A proline at the start of a short helix sat in the middle of this site, offering a small nonpolar surface with leucines nearby and charged residues toward the rim. The target was 8-oxo-dGTP diphosphatase from Actinomycetota, and the binder was a 123-residue nanobody.

Target sequence: MESVVAGVLLRAGREVLLARRSTTHAGFWEFPGGLVEPNELPEQAIIREFHEEFLVDVRVLRKVDFTYALSIERELHFFLLSAEHDPQVTHHSHDQIAWITEQSILPGDVLPADLAALPVIWQALVDVV

Starting nanobody: QVQLQESGGGLVQPGGSLRLSCAASGDLSIIDLVGWYRQAPGHQRELVAVKTSGGLIYYTESVKGRFTISRDNARKMVYLQMNSLKPEDTAVYYCNAFRVPLEPGDDGFDRYWGQGTQVTVSS

Predicted complex (target, then binder):
């Protein structure tokens, strides 16, 4: 089983970051992330992914109690994150970002894994703040 | 292959109710997410509700407490019960499903759409 990680970057007002993909599945919104590399811990992977994609140094607050089977061989894990400054879109793998709350209309089509995670993510935010 | 067909749309007064049905054919064992989207004239298609095979449900804020999504796998049906309907609920409603990848190297999930059913809430 390969691990894929996604980051739920939190800021004030219970806002979380979604990003629109510009590569595979272009036009779909997601919680950004990627594969865990060899000799890398999942938390290290999500910190690396956010630095590479958004030029932001994130801190892992905790793991969300939810996993999603992307395939027979891959599962997706979610981490709540914080940062001291806003992310910057690099246009490498994502071309837009949006901050959403539980009450927001979604900015567009969201990938199925991230849609499935939303109810659990919103509940997890109650526990953090 | 999965095919989806909606029914149950129509004209209703504000405050009324409708139950939309989505009949699915083909192999539903590979479907994880089912959902309802809607599109009003001049607007982009928007999510209304989605339900996982594990029972997690998400509703867009404007329909919470009024709409209920359900799934009957034995009958190959997805439903949207719509209560307390408002003029702003007027739209074409689409049933939607996502397949998960079944084999190594399968990098996408097929998205299946019905043809839509019109719901009109007249003042």
């Amino acid at each position: 089983m390969e691990s894929v990680v996604a980051g739920v970057l939190l800021r004030a007002g219970r806002e979380v970051l979604l990003a629109r993909r510009s590569t595979t599945h272009a036009g779909f919104w997601e919680f950004p992330g990627g594969l865990v590399e060899p000799n890398e811990l999942p938390e290290q992977a999500i910190i690396r992914e956010f630095h590479e994609e958004f030029l932001v140094d994130v801190r892992v607050l905790r793991k969300v109690d939810f996993t999603y089977a992307l395939s027979i061989e891959r599962e997706l894990h979610f981490f709540l994150l914080s940062a001291e400054h806003d992310p910057q879109v690099t246009h490498h793998s994502h071309d837009q970002i949006a901050w959403i709350t539980e009450q927001s209309i979604l900015p567009g089509d969201v990938l199925p894994a991230d849609l499935a995670a939303l109810p659990v993510i919103w509940q997890a935010l109650v526990d953090v703040v | 292959q999965v095919q989806l067909q909606e029914s149950g749309g129509g004209l209703v007064q504000p405050g009324g109710s409708l139950r939309l049905s989505c009949a699915a054919s083909g192999d539903l064992s590979i479907i994880d997410l089912v959902g309802w989207y809607r599109q009003a004239p001049g607007h982009q298609r928007e999510l209304v509700a989605v339900k996982t095979s594990g029972g997690l449900i998400y509703y867009t804020e404007s329909v919470k407490g009024r709409f209920t999504i359900s799934r009957d796998n034995a009958r190959k049906m997805v439903y949207l019960q719509m209560n307390s309907l408002k003029p702003e609920d007027t739209a074409v409603y689409y049933c939607n499903a996502f397949r998960v990848p079944l084999e190594p190297g399968d990098d996408g999930f097929d998205r299946y759409w019905g043809q839509g059913t019109q719901v009109t809430v007249s003042s």

All structures and binding changes here were predicted by a computational model, and none were observed experimentally. Residues are numbered sequentially along each chain, without an antibody numbering scheme. Each step was made on, and compared with, the best design so far, called the parent.

Step 1 was p.Asp32Ile in CDR1, where the aspartate hydrogen-bonded to the target's Tyr68 and lay against it. The variant scored far below the parent. It had no reliable docked position, perhaps because isoleucine could not supply the hydrogen bond and put a greasy group in a polar spot.

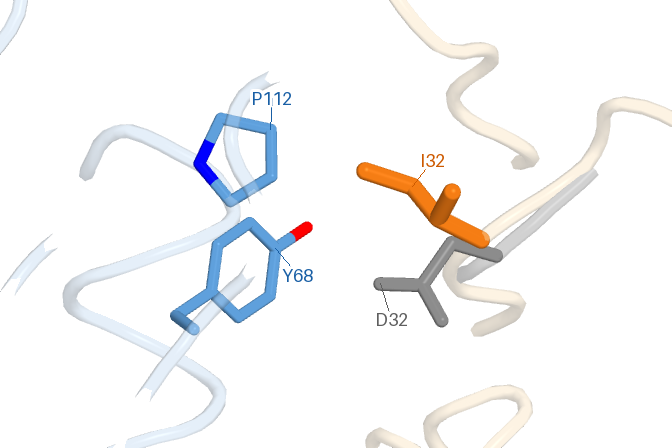
The p.Asp32Ile replacement near target Tyr68 and Pro112, with the old side chain gray, the new one orange and target residues blue. In every panel, a dashed line is a polar contact in that particular model; some don't hold up in repeat predictions, and the text doesn't count them.

Step 2 combined p.Leu33Arg/p.Leu102Val. Leu33 in CDR1 rested on the target's Pro112 and Leu115, while Leu102 in CDR3 had no lasting contact. This pair was expected to be a much weaker binder, and the model could not place it with confidence. A charge on that nonpolar patch was a plausible cause, although neither replacement was tried alone.

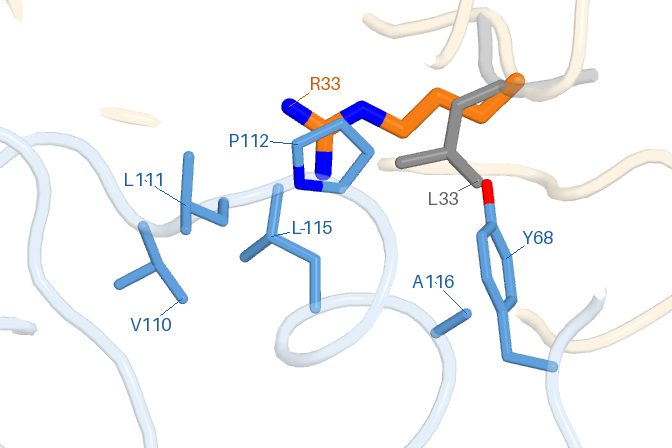
The p.Leu33Arg replacement, laid onto the earlier pose, near target Tyr68, Pro112, Leu115 and Ala116.

In step 3, p.Asp107Pro changed a CDR3 residue that only grazed the target's His25. It scored far below the parent and gave no dependable complex. So slight a contact hardly explained that, but proline restricts the backbone and may have distorted the loop.

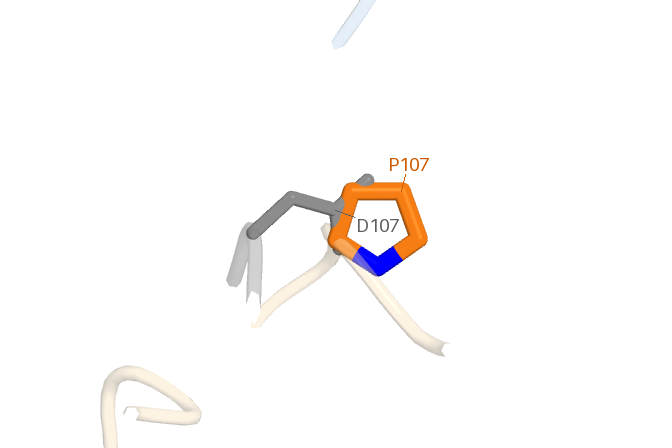
The p.Asp107Pro replacement, with no target residue close enough to draw.

Step 4, p.Phe98Tyr, added a hydroxyl to a CDR3 ring lying on the target's Pro112. The variant scored about level with the parent and was not kept. Tyrosine held the same contact, and the binder's Tyr58 picked up target Trp122. The hydroxyl apparently fitted without adding anything useful.

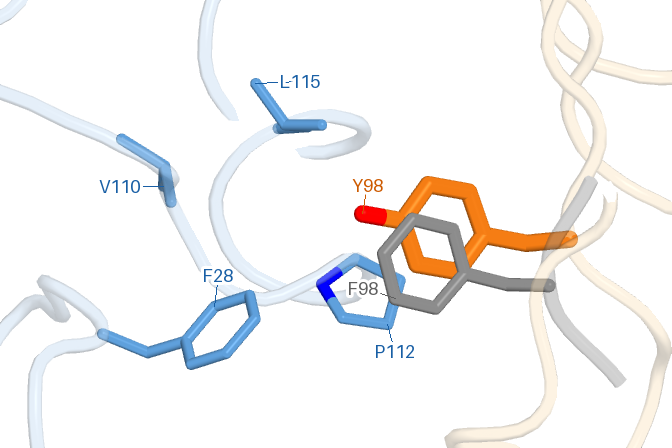
The p.Phe98Tyr replacement near target Phe28, Val110, Pro112 and Leu115.

Step 5 made two CDR3 replacements, p.Val100Leu/p.Asp107Thr. Val100 had no steady partner, and Asp107 merely brushed the target's His25. A far weaker binder was expected, and its placement was uncertain. The old contacts did not explain the loss, nor could it be pinned on either replacement.

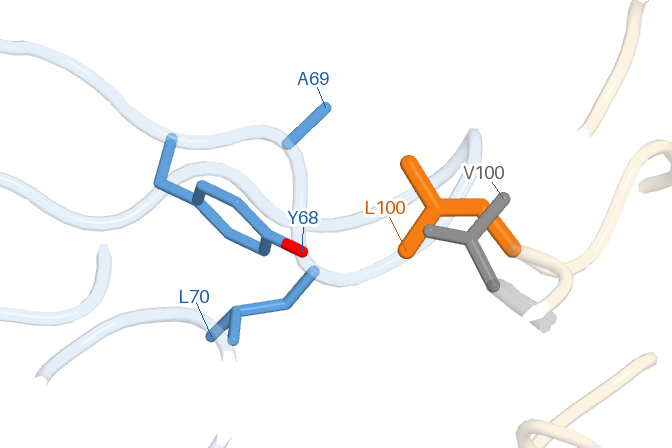
The p.Val100Leu replacement near target Tyr68, Ala69 and Leu70.

Step 6 was p.Phe109Tyr, at a CDR3 ring nestled against the target's His25, Leu111 and Pro112. The result scored far below the parent, with no trustworthy pose. Unlike position 98, this spot probably had no room for a hydroxyl, or no partner to compensate it for leaving water.

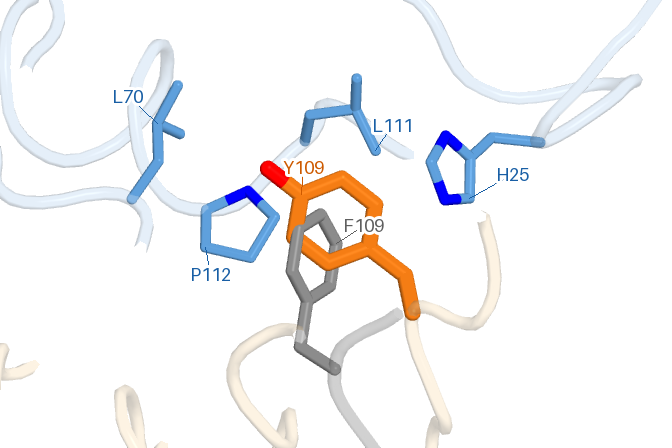
The p.Phe109Tyr replacement among target His25, Leu70, Leu111 and Pro112.

Step 7 tried p.Tyr58His/p.Phe109Tyr. Tyr58 in CDR2 covered the target's Leu118 and Pro119, and Phe109 met its His25, Leu111 and Pro112. The double variant was expected to be a much weaker binder and could not be docked reliably. Since p.Phe109Tyr had done the same alone, this said little about histidine.

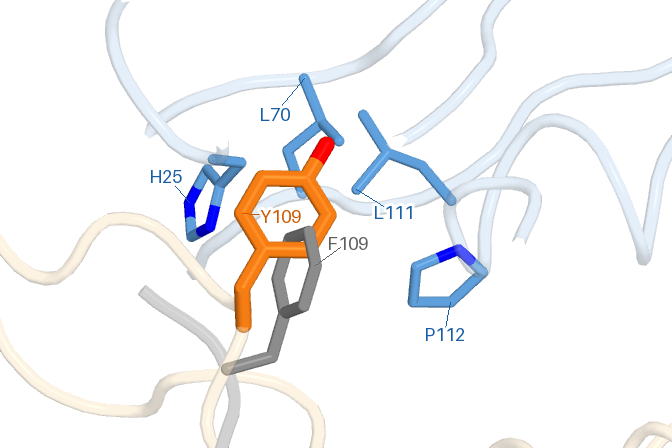
The p.Phe109Tyr replacement of the double variant, with target His25, Leu70, Leu111 and Pro112.

In step 8, p.Arg111Ile replaced a CDR3 arginine that leaned on the target's Phe28 and formed a salt bridge with its Asp109. This scored far below the parent, and the binding geometry became uncertain. Arginine can lie along an aromatic ring while pairing with a carboxylate, and isoleucine presumably lacked both the reach and the charge.

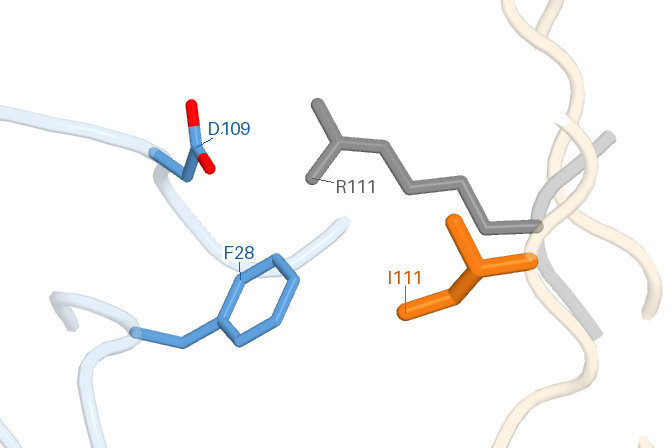
The p.Arg111Ile replacement beside target Phe28 and Asp109.

Step 9, p.Tyr58Val, shortened the CDR2 side chain that lay over target Leu118 and Pro119. The variant was expected to be a far weaker binder. No convincing pose emerged, possibly because valine, though nonpolar, was too short to reach that surface.

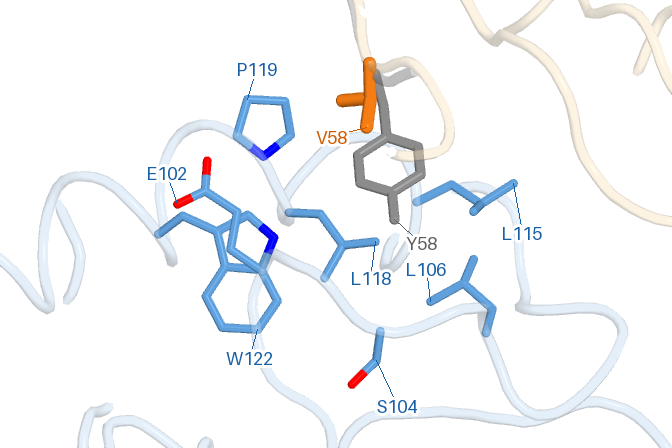
The p.Tyr58Val replacement, laid onto the earlier pose, near target Leu106, Leu118, Pro119 and Trp122.

Step 10 was p.Asp32Leu, again at the aspartate that touched and hydrogen-bonded to the target's Tyr68. It scored far below the parent and had no well-defined position on the target. Two differently branched hydrocarbons had now behaved alike, suggesting that polarity mattered here in this parent, whether for the bond or for the shape of CDR1.

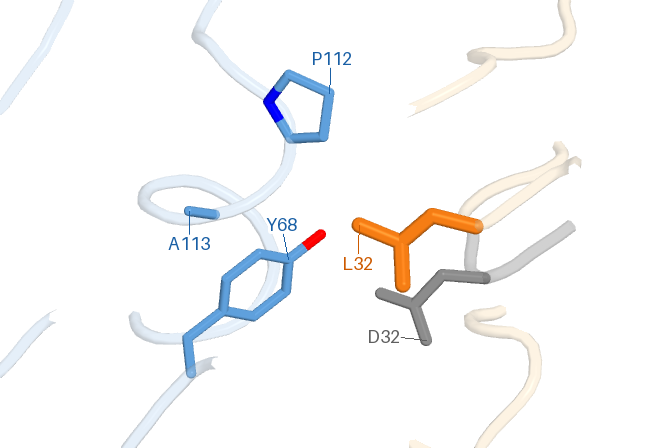
The p.Asp32Leu replacement near target Tyr68, Pro112 and Ala113.

Step 11, p.Ile57Val, trimmed one carbon from a CDR2 residue in marginal contact with the target's Pro119. Predicted binding was essentially unchanged, and the parent stayed. Valine skimmed Pro119 just as lightly, so the missing methyl had probably contributed little.

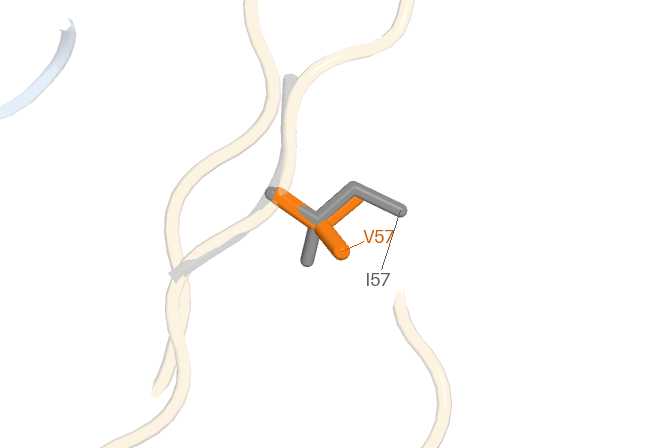
The p.Ile57Val replacement, with no target residue within drawing distance.

Step 12 paired p.Leu33Ala/p.Pro101Val. Leu33 sat on the target's Pro112 and Leu115, and Pro101 in CDR3 touched its Ser71. Together they scored far below the parent, leaving the model unsure of the complex. Alanine may have left a gap over the helix, or losing proline may have loosened CDR3, and the two could not be separated.

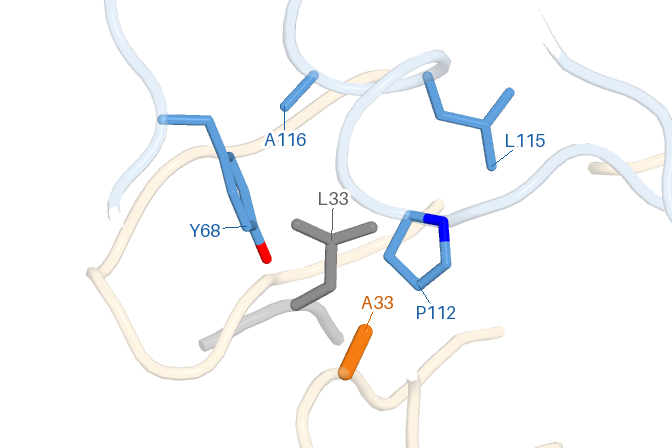
The p.Leu33Ala replacement near target Tyr68, Pro112, Leu115 and Ala116.

In step 13, p.Leu56Tyr altered the CDR2 leucine resting against the target's Phe66. A much weaker binder was expected, and no credible docking was found. The longer, rigid ring with its polar tip may not have fitted where leucine did.

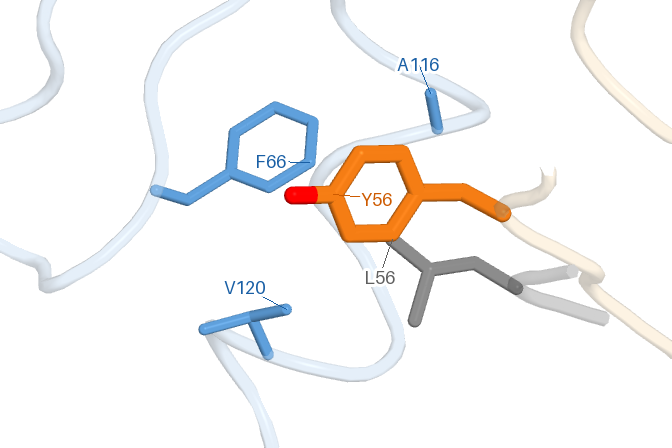
The p.Leu56Tyr replacement near target Phe66, Ala116 and Val120.

Step 14 was p.Asp107Tyr, at the CDR3 aspartate that scarcely reached the target's His25. This variant scored above the parent and took its place. Tyr107 lay against target Tyr68, Leu70, Pro112 and Ala113, hydrogen-bonded to the backbone of Ala113, and used its own backbone to bond with His25. Elsewhere, the binder's Leu102 gained target Ala69 and Ser71, and its Tyr58 gained Trp122. The ring probably filled vacant space while its hydroxyl found a partner, something proline and threonine were too short to do.

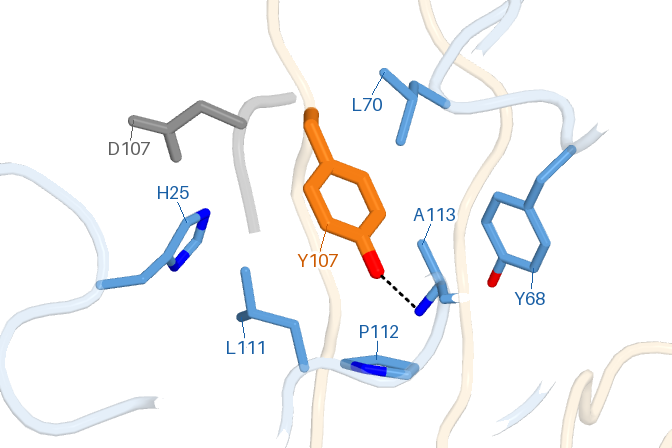
The p.Asp107Tyr replacement, with the old binder laid onto the new pose, among target His25, Tyr68, Leu70, Pro112 and Ala113.

Step 15 added p.Phe98Ile to that parent, replacing the CDR3 ring on the target's Pro112. It was expected to be a stronger binder and was carried forward. Isoleucine kept the Pro112 contact, while the binder's Val50, Leu56 and Val100 gained target Leu115, Val120 and Tyr68, respectively. The binder's Leu33 left Pro112, and Asp32 lost both its hydrogen bond and its packing with Tyr68, so that bond was dispensable in this setting. With tyrosine neutral and isoleucine favorable, a smaller side chain may have let the surfaces settle together differently.

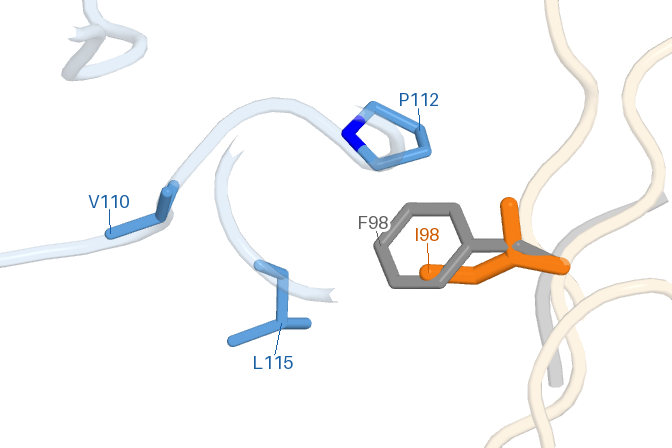
The p.Phe98Ile replacement near target Val110, Pro112 and Leu115.

Step 16 brought in p.Leu33Ile/p.Tyr58Met. In the parent, Leu33 touched the target's Leu115 and Ala116, and Tyr58 covered its Leu118, Pro119 and Trp122. The pair scored above the parent, and both were kept. Ile33 sat on Pro112 and Leu115, while Met58 held Leu118 and Pro119 without Trp122. The binder also lost a salt bridge from its Arg45 to target Asp109, and a contact from its Val100 to target Leu70. Isoleucine preserved the nonpolar bulk that arginine and alanine did not, and methionine plausibly had the reach that valine lacked, but neither could be credited alone.

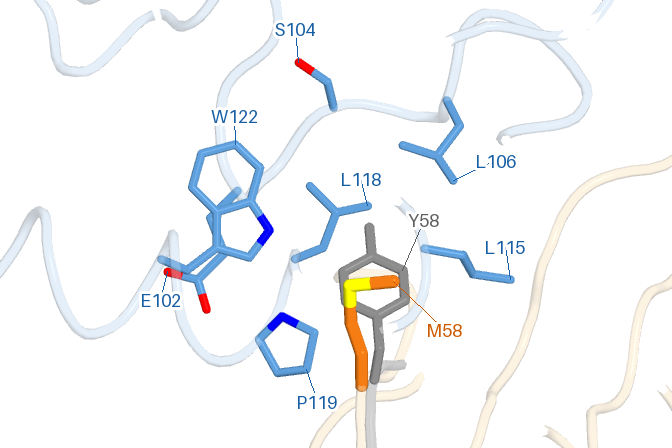
The p.Tyr58Met replacement near target Leu106, Leu118, Pro119 and Trp122.

The best design overall therefore carried p.Leu33Ile/p.Tyr58Met/p.Phe98Ile/p.Asp107Tyr. It scored far above the starting nanobody, and its interface was modelled with confidence.

Final nanobody: QVQLQESGGGLVQPGGSLRLSCAASGDLSIIDIVGWYRQAPGHQRELVAVKTSGGLIMYTESVKGRFTISRDNARKMVYLQMNSLKPEDTAVYYCNAIRVPLEPGDYGFDRYWGQGTQVTVSS

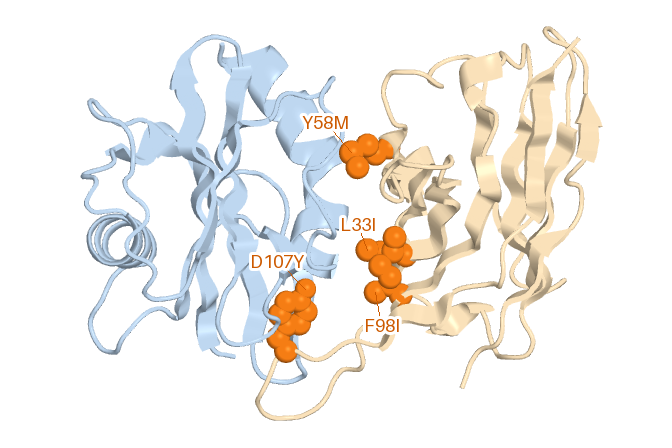
The whole final complex, with the target pale blue, the binder pale orange and the side chains that differ from the start as orange spheres.

The predictions favored nonpolar cover for the target's Pro112 and the helix following it. The binder's Ile33, Ile98, Val100 and Phe109 gathered around that proline, with Phe109 also meeting target His25, Phe28 and Leu111. Farther along, Leu56 lay on target Phe66 and Val120, and a long side chain at binder position 58 covered Leu118 and Pro119. Position 107 favored tyrosine, whose ring ended up against target Leu70 and Leu111 while it hydrogen-bonded to His25 and Ala113. At the edges, the binder's Arg111 paired with target Asp109 and its Lys64 with Glu102, and the CDR3 backbone bonded to target Ser71 and Ile72, although only the arginine among these was tested.

The predictions argued against a hydroxyl on the binder's Phe109, tyrosine at 56, valine at 58, proline at 107 and isoleucine in place of Arg111. Hydrocarbon side chains at 32 were also disfavored, at least in the starting design. Arginine or alanine at 33 looked risky, though both were seen only alongside a second replacement.